Engineer: The target is a carboxymuconolactone decarboxylase family protein from Acinetobacter: MLEFSHPYDSSIPSFEQVSDQLNALAPGMDHLIKGFVFGQIYTREGLDNQQRILITLSSLVSLGAEKQLNLYINNALNVDVSPRQIIETFVHLIPYIGFPRVLNALTVTQEVFKQRSITAE

The starting design is an 86-residue minibinder: SKEIEYTLEELQKVRREVFKEFKELQKKGKFTDEEFADEAWKIIGRALFKYAKPREPKEDSFSLTEAIIIFIHEAAFAYGESVRKQ

A model of the two together, with the target as the first chain:
């Protein structure tokens, strides 16, 4: 037994079981995600991924969804948004949403930059 | 009660894994919207499954649903990029 890979704990539902539960609660949600998000929103012309991620970051900070922010800052870096652009995007929000949420976002940004060994310019 | 919950550290590991797989998926090309989304669901599911663990929900932890939504958005970024660059 210990010589083999440990199986997934049977008390924990599989990813497919959870996905099925989501669709039972909100029928058609998987098709909405696949058809609308993938097919219709993210394929539209006019914005590239760098512009899209800056809009996303701005929305998350403005809504106070700071728990997710670390992961989306990392996505921005992965699509070649510069460290300076991320900082300036958050600074630009100050006139519209005030200092507390922006300062929190900059703190999360500093943590991400430290983890990736990035020096902002 | 306990549900599947993730820490930020675990989701950072998942993010690094799925990002690599999404880049590989982009290179294959020739996907319909649903084919790409189906492959992305498999990628996300396999990566999240590695860290699936019952925990008490906390203010600073992530439910399975929250984690799925985060990585579906990342998959959509990858797909939209591949479509727009053609």
């Amino acid at each position: 037994m210990l010589e083999f890979s440990h199986p997934y704990d049977s008390s924990i539902p599989s990813f497919e079981q959870v996905s099925d539960q989501l669709n039972a609660l909100a029928p058609g949600m998987d098709h909405l995600i696949k058809g609308f998000v993938f097919g219709q929103i993210y394929t539209r012309e006019g914005l590239d991924n760098q512009q899209r991620i800056l809009i996303t970051l701005s929305s998350l900070v403005s809504l106070g969804a700071e728990k997710q922010l670390n992961l989306y800052i990392n996505n921005a870096l992965n699509v070649d948004v510069s460290p300076r652009q991320i900082i300036e995007t958050f600074v630009h929000l100050i006139p519209y949403i005030g200092f507390p949420r922006v300062l929190n976002a900059l703190t999360v940004t500093q943590e991400v930059f430290k983890q990736r060994s990035i020096t902002a310019e | 009660s306990k549900e599947i919950e993730y820490t930020l550290e675990e989701l950072q590991k998942v993010r690094r894994e799925v990002f690599k797989e999404f880049k590989e998926l982009q290179k294959k090309g020739k996907f319909t919207d649903e084919e790409f989304a189906d492959e992305a669901w498999k990628i996300i599911g396999r990566a999240l499954f590695k860290y699936a663990k019952p925990r008490e929900p906390k203010e600073d932890s992530f439910s399975l649903t929250e984690a799925i939504i985060i990585f579906i958005h990342e998959a959509a970024f990858a797909y939209g990029e591949s479509v727009r660059k053609q």

How does it sit on the target?

Analyst: The structures and all shifts in binding discussed here come from computation, not measurement. The binder uses three helices. Helix 1 lies against the target's Asn70, Leu71 and Asn74. Helix 2 meets the target's Phe15, Lys34 and Phe38, while helix 3 spans a surface that includes the target's Phe38, Tyr42, Asn49 and Tyr72. Salt bridges join binder Asp38 to target Lys34, and binder Glu66 to target Lys67.

Engineer: Would lysine in place of the binder's Phe49 hurt its grip on the target?

Analyst: No, predicted binding holds about steady. Neither side chain makes a lasting target contact from this helix 2 position, which may be why a charge can replace the ring. The starting design remains the current lead.

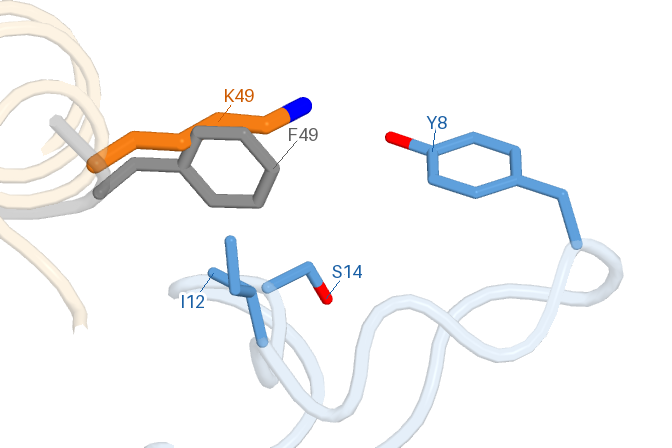
Lysine in place of binder Phe49 near target Tyr8, Ile12 and Ser14, with the old side chain gray, the new one orange and target residues blue. Only one of the repeated predictions is pictured each time, with dashes for its possible hydrogen bonds; the description keeps to bonds found in a majority of the models.

Engineer: In the model, does valine in place of the binder's Gly45 tighten or loosen the complex?

Analyst: Neither, the modelled complex is about as stable as the current lead's. Glycine, in helix 2, only grazes target Phe15, whereas valine rests against target Phe15 and Val18. The added nonpolar contact brings no clear benefit, for reasons the contacts don't reveal, and glycine stays.

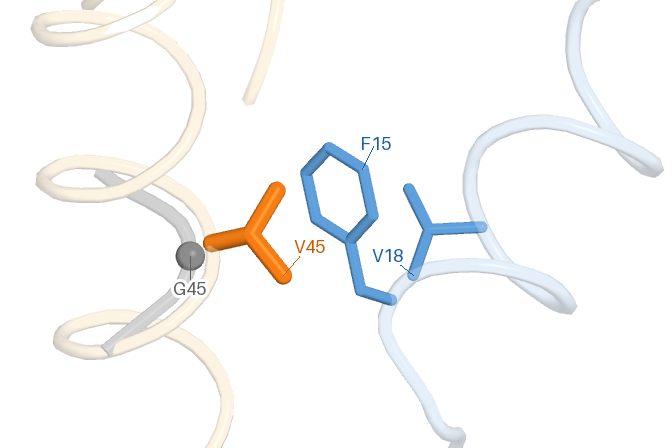
Valine in place of binder Gly45, with target Phe15 and Val18.

Engineer: What is the binding consequence of histidine in place of the binder's Ala76?

Analyst: Reduced binding is predicted. Alanine's methyl group, on helix 3, nestles against target Phe38 and Tyr42. A ring may be too bulky there, but the variant cannot be placed reliably, so its contacts are unknown.

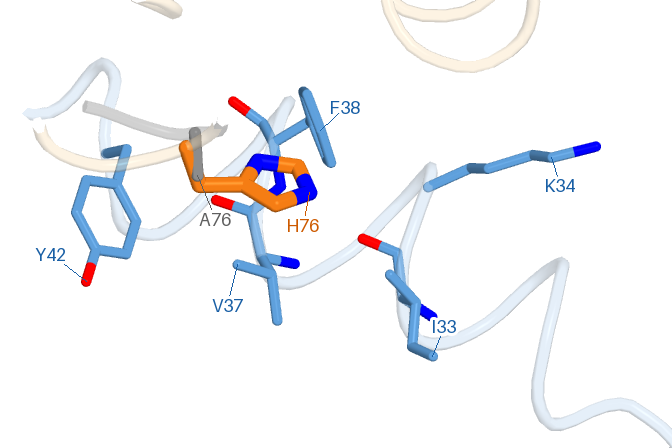
Histidine in place of binder Ala76, overlaid on the earlier design's pose, with target Val37, Phe38 and Tyr42.

Engineer: Would you expect phenylalanine in place of the binder's Trp41 to destabilise the complex?

Analyst: No, the complex is predicted to be far more stable. Tryptophan at this helix 2 position leans on target Phe15, while phenylalanine settles against target Val18, Leu22 and Lys34. Binder Lys42 now meets target Phe15, and binder Phe49 and Leu64 reach target Ile12 and Pro13, respectively. The smaller, wholly nonpolar ring probably fits this largely hydrophobic patch better. This variant becomes the current lead.

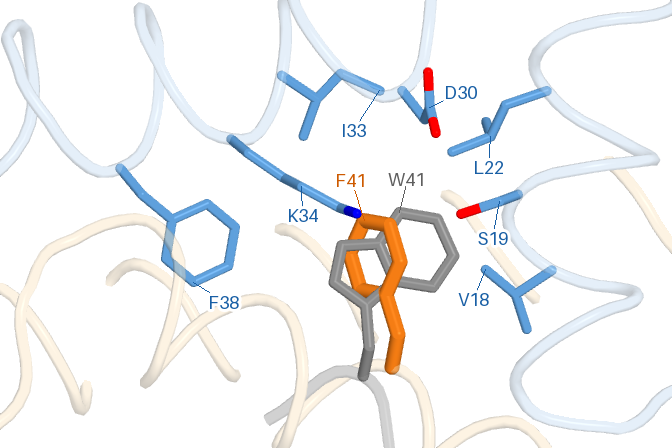
Phenylalanine in place of binder Trp41, with target Val18, Leu22, Lys34 and Phe38.

Engineer: What is the expected effect on affinity of valine in place of the binder's Gly80?

Analyst: A decrease is expected. Glycine, in helix 3, just brushes target Tyr42. Valine presses against target Tyr42 and Asn49, but binder His73 loses its hydrogen bond to target Tyr72, and binder Val83 leaves target Thr43. The added bulk may alter how the helix seats.

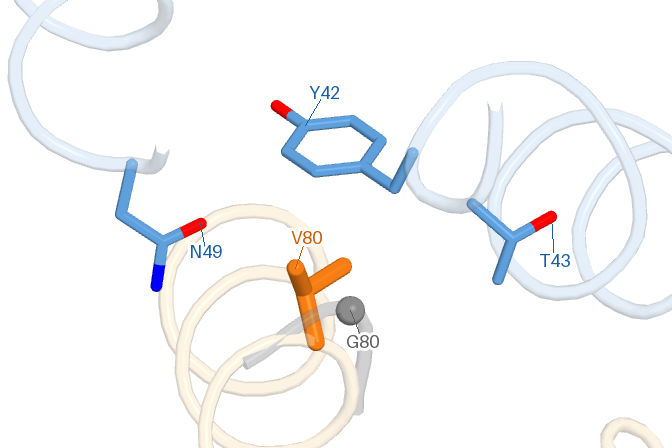
Valine in place of binder Gly80, with target Tyr42, Thr43 and Asn49.

Engineer: Would leucine in place of the binder's Glu81 hurt its grip?

Analyst: Yes, it is predicted to weaken binding. Glutamate on helix 3 hardly reaches target Asn49, and leucine makes fuller contact with it, while contacts with target Ile12 and Pro13 disappear. A polar amide is plausibly a poor partner for leucine's hydrocarbon side chain.

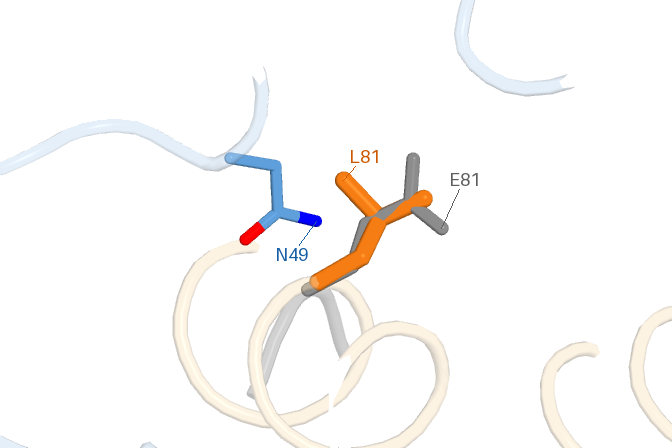
Leucine in place of binder Glu81, with target Asn49.

Engineer: Does valine in place of the binder's Ile72 tighten or loosen the modelled complex?

Analyst: Neither, modelled binding is much the same. Isoleucine on helix 3 sits against target Leu22, Ile33 and Phe38, while the shorter valine only skims target Val18, Ile33 and Phe38. Binder Phe41 picks up target Phe38 and binder Ile44 picks up target Val18, which may compensate. The current lead keeps isoleucine.

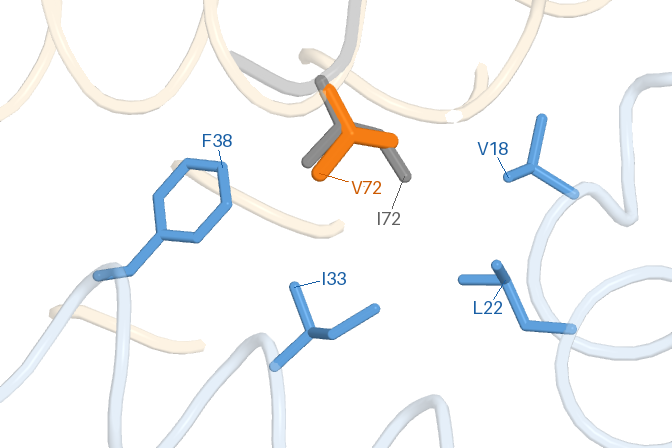
Valine in place of binder Ile72, with target Val18, Leu22, Ile33 and Phe38.

Engineer: Summarise what alanine in place of the binder's Lys42 does to binding.

Analyst: Predicted binding is essentially unaltered. Both residues touch target Phe15 from helix 2, suggesting that lysine's length and charge add little here. The change is not carried forward.

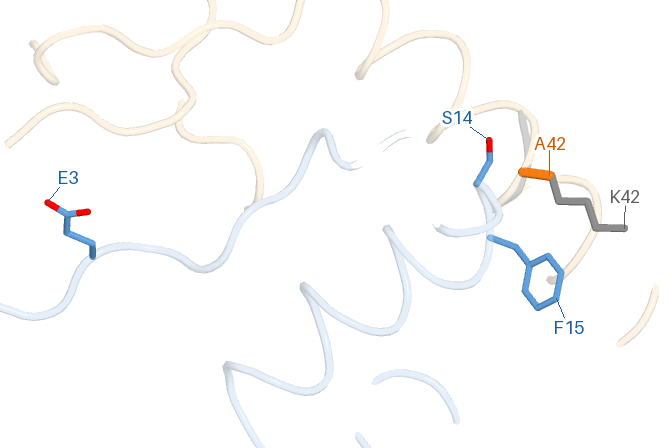
Alanine in place of binder Lys42, with target Glu3, Ser14 and Phe15.

Engineer: Would you expect asparagine in place of the binder's Ser61 to destabilise the complex?

Analyst: No, stability is expected to stay about the same. This loop residue hydrogen-bonds to target Lys67 through its backbone, and asparagine does likewise, so the side chain probably matters little. Serine stays.

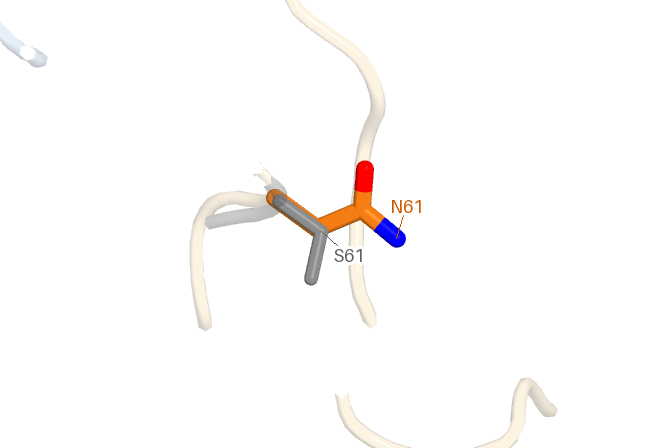
Asparagine in place of binder Ser61, with no target residue near enough to draw.

Engineer: How should affinity respond to glutamine in place of the binder's Phe77?

Analyst: An increase is predicted. Phenylalanine on helix 3 contacts target Tyr42, Asn49, Arg52 and Ile53, with a backbone hydrogen bond to Asn49. Glutamine gives up target Arg52 and Ile53, keeps the rest, and adds a hydrogen bond to target Asn75. An amide seems to suit this partly polar site better than a ring. Elsewhere, binder Gln12 gains a hydrogen bond to target Gln115, while binder His73 loses its bond to target Tyr72. The current lead now carries Phe41 and Gln77.

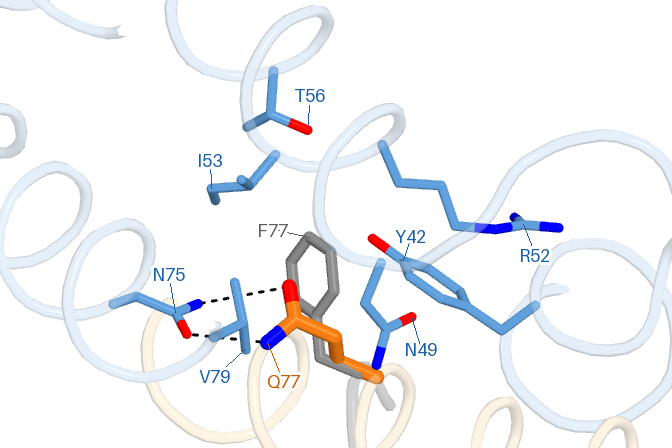
Glutamine in place of binder Phe77, with target Tyr42, Asn49, Arg52, Ile53 and Asn75.

Engineer: Would leucine in place of the binder's Ala75 hurt its hold on the target?

Analyst: Yes, predicted binding is far weaker. Both residues face target Phe38 from helix 3. Some contacts form elsewhere, but binder Gln12 loses its hydrogen bonds to target Asn70 and Gln115. Alanine may already fill the available space, so that extra bulk disturbs distant parts of the interface.

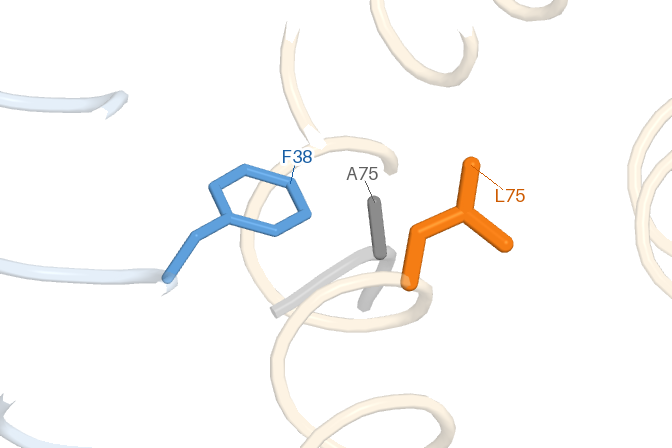
Leucine in place of binder Ala75, with target Phe38.

Engineer: In the model, does valine in place of the binder's Ala76 tighten or loosen the complex?

Analyst: It greatly loosens the modelled complex. Valine keeps alanine's contacts with target Phe38 and Tyr42 and adds target Val37, but contacts with target Ser11, Ile12 and Pro13 are lost. Crowding would fit both this and the histidine trial, and valine's branching next to the backbone also suits a helix poorly.

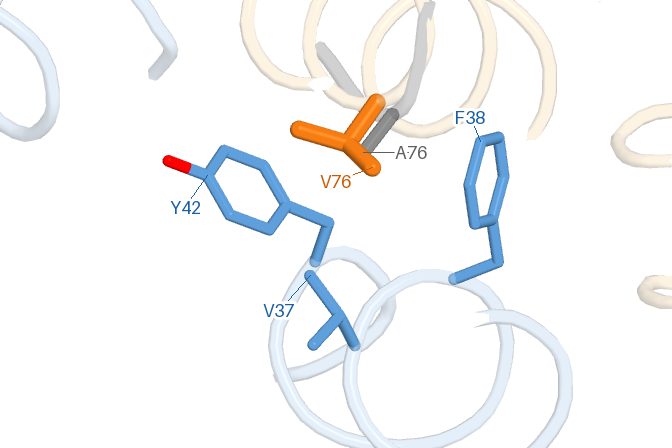
Valine in place of binder Ala76, with target Val37, Phe38 and Tyr42.

Engineer: Sum up the binding consequence of glutamine in place of the binder's Arg15.

Analyst: Enhanced binding is predicted. Arginine on helix 1 lies against target Asn74, close to the positive charge of target Arg116. Neutral glutamine touches target Leu71 and hydrogen-bonds to its backbone. Relief of charge repulsion and the new bond probably both help. Gln15 joins Phe41 and Gln77 in the current lead.

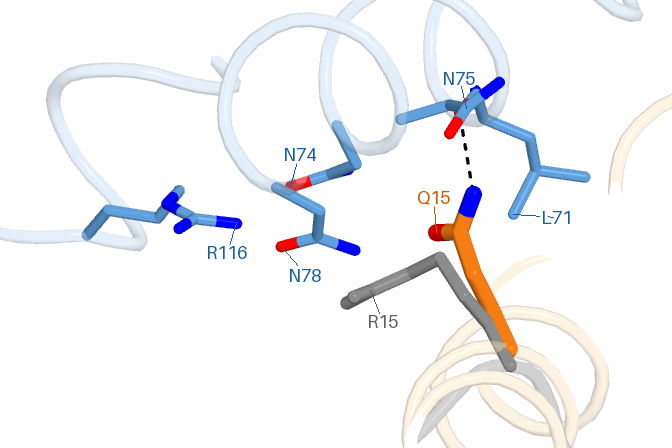
Glutamine in place of binder Arg15, with target Leu71, Asn74 and Arg116.

Engineer: Would you expect tryptophan in place of the binder's Leu11 to destabilise the complex?

Analyst: Yes, the prediction is a large loss of stability. Either side chain meets target Leu71 from helix 1, but with tryptophan, binder Leu8 comes away from that residue, and binder Phe62 and Ile70 leave target Gln68. The broad ring may wedge its neighbours off the surface.

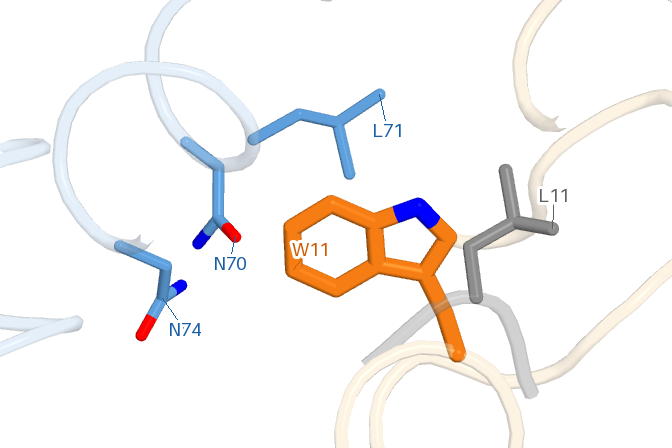
Tryptophan in place of binder Leu11, with target Asn70, Leu71 and Asn74.

Engineer: What happens to expected affinity with lysine in place of the binder's Ile72?

Analyst: Expected affinity falls. In the current lead, isoleucine touches target Leu22 and Ile33, and lysine retains only Ile33. The binder shifts, and its Phe41 and Ile68 part from target Val18. The likely cost is putting a charge into a hydrophobic patch.

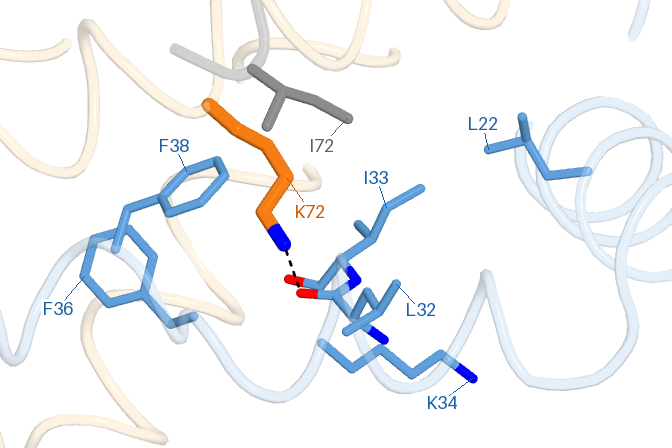
Lysine in place of binder Ile72, with target Leu22, Ile33, Lys34 and Phe38.

Engineer: Would arginine in place of the binder's Lys50 hurt its grip?

Analyst: No, computed binding stays about level. This helix 2 position keeps its positive charge, and neither residue engages the target consistently. A few contacts appear elsewhere without clear benefit, so lysine stays.

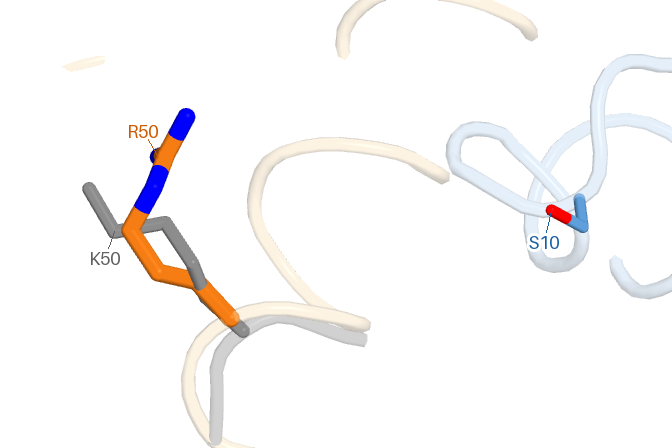
Arginine in place of binder Lys50, with target Ser10.

Engineer: Does leucine in place of the binder's Ala76 tighten or loosen the modelled complex?

Analyst: It loosens the modelled complex. Leucine reaches target Val37 as well as Phe38 and Tyr42, but binder Gln77 no longer nestles against target Tyr42 and Asn49, and binder Phe36 leaves target Phe38. This again suggests limited room. Leucine's predicted penalty is smaller than valine's, so shape probably matters alongside size.

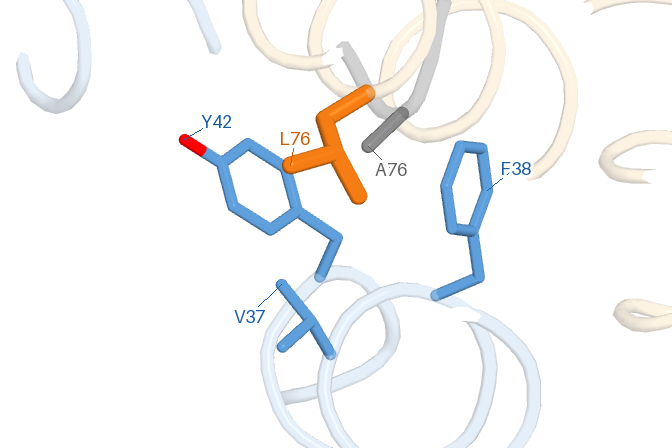
Leucine in place of binder Ala76, with target Val37, Phe38 and Tyr42.

Engineer: What does arginine in place of the binder's Ile72 mean for binding?

Analyst: Predicted binding is reduced. Isoleucine's fit against target Leu22 and Ile33 gives way to glancing contact with target Ile33 and Phe38, and binder Phe41 loses target Val18 and Leu22. As with lysine, a long charged side chain seems to disrupt a patch that accepts nonpolar valine.

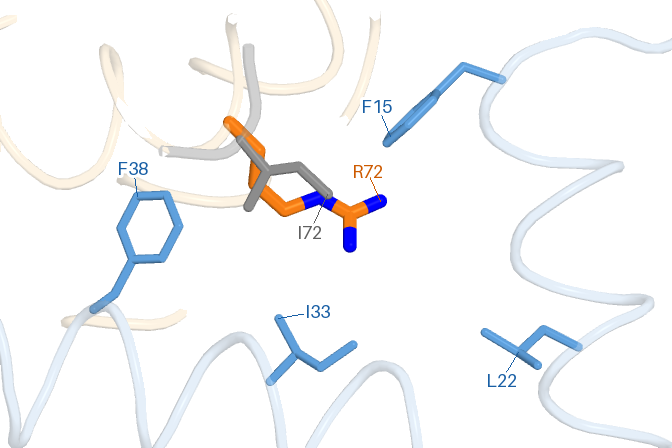
Arginine in place of binder Ile72, with target Phe15, Leu22, Ile33 and Phe38.

Engineer: Which design comes out best overall?

Analyst: The one with phenylalanine in place of Trp41, glutamine in place of Phe77 and glutamine in place of Arg15. It is predicted to bind far better than the start, and its interface is modelled with confidence. Its sequence is: SKEIEYTLEELQKVQREVFKEFKELQKKGKFTDEEFADEAFKIIGRALFKYAKPREPKEDSFSLTEAIIIFIHEAAQAYGESVRKQ

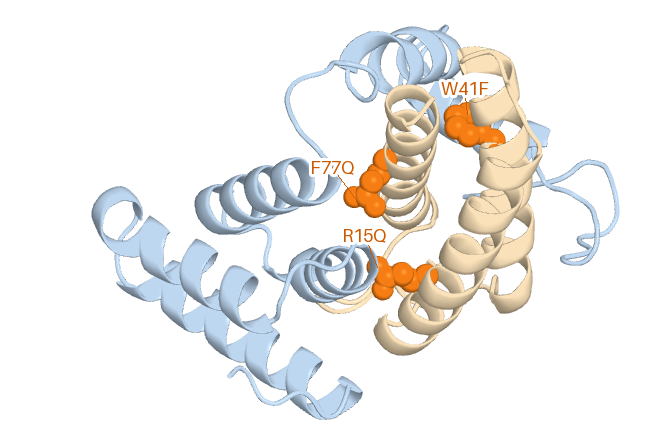
The whole final complex, with the target pale blue, the binder pale orange and the side chains that differ from the start as orange spheres.

Engineer: So what does this target want from a binder?

Analyst: The predictions favour a closely fitted hydrophobic centre. That means phenylalanine at binder position 41, against target Phe15, Val18, Leu22, Lys34 and Phe38, with isoleucine or valine at position 72. They favour small residues where helix 3 passes target Phe38 and Tyr42, namely alanine at 75 and 76 and glycine at 80. Leucine is preferred to tryptophan at binder position 11, beside target Leu71.

At the more polar sites, they favour neutral hydrogen-bonding side chains: binder Gln15 for the backbone of target Leu71, and binder Gln77 for target Asn75. The salt bridges from binder Asp38 and Glu66 are present in the final design too, though no trial tests them.

The predictions argue against added bulk at binder positions 11, 75, 76 and 80, positive charge at 72 or at 15 near target Arg116, and leucine at 81. The changes tried at 42, 45, 49, 50 and 61 make little predicted difference. A larger side chain can touch more of the target and still lower predicted affinity, so each change is best judged by what happens across the whole interface.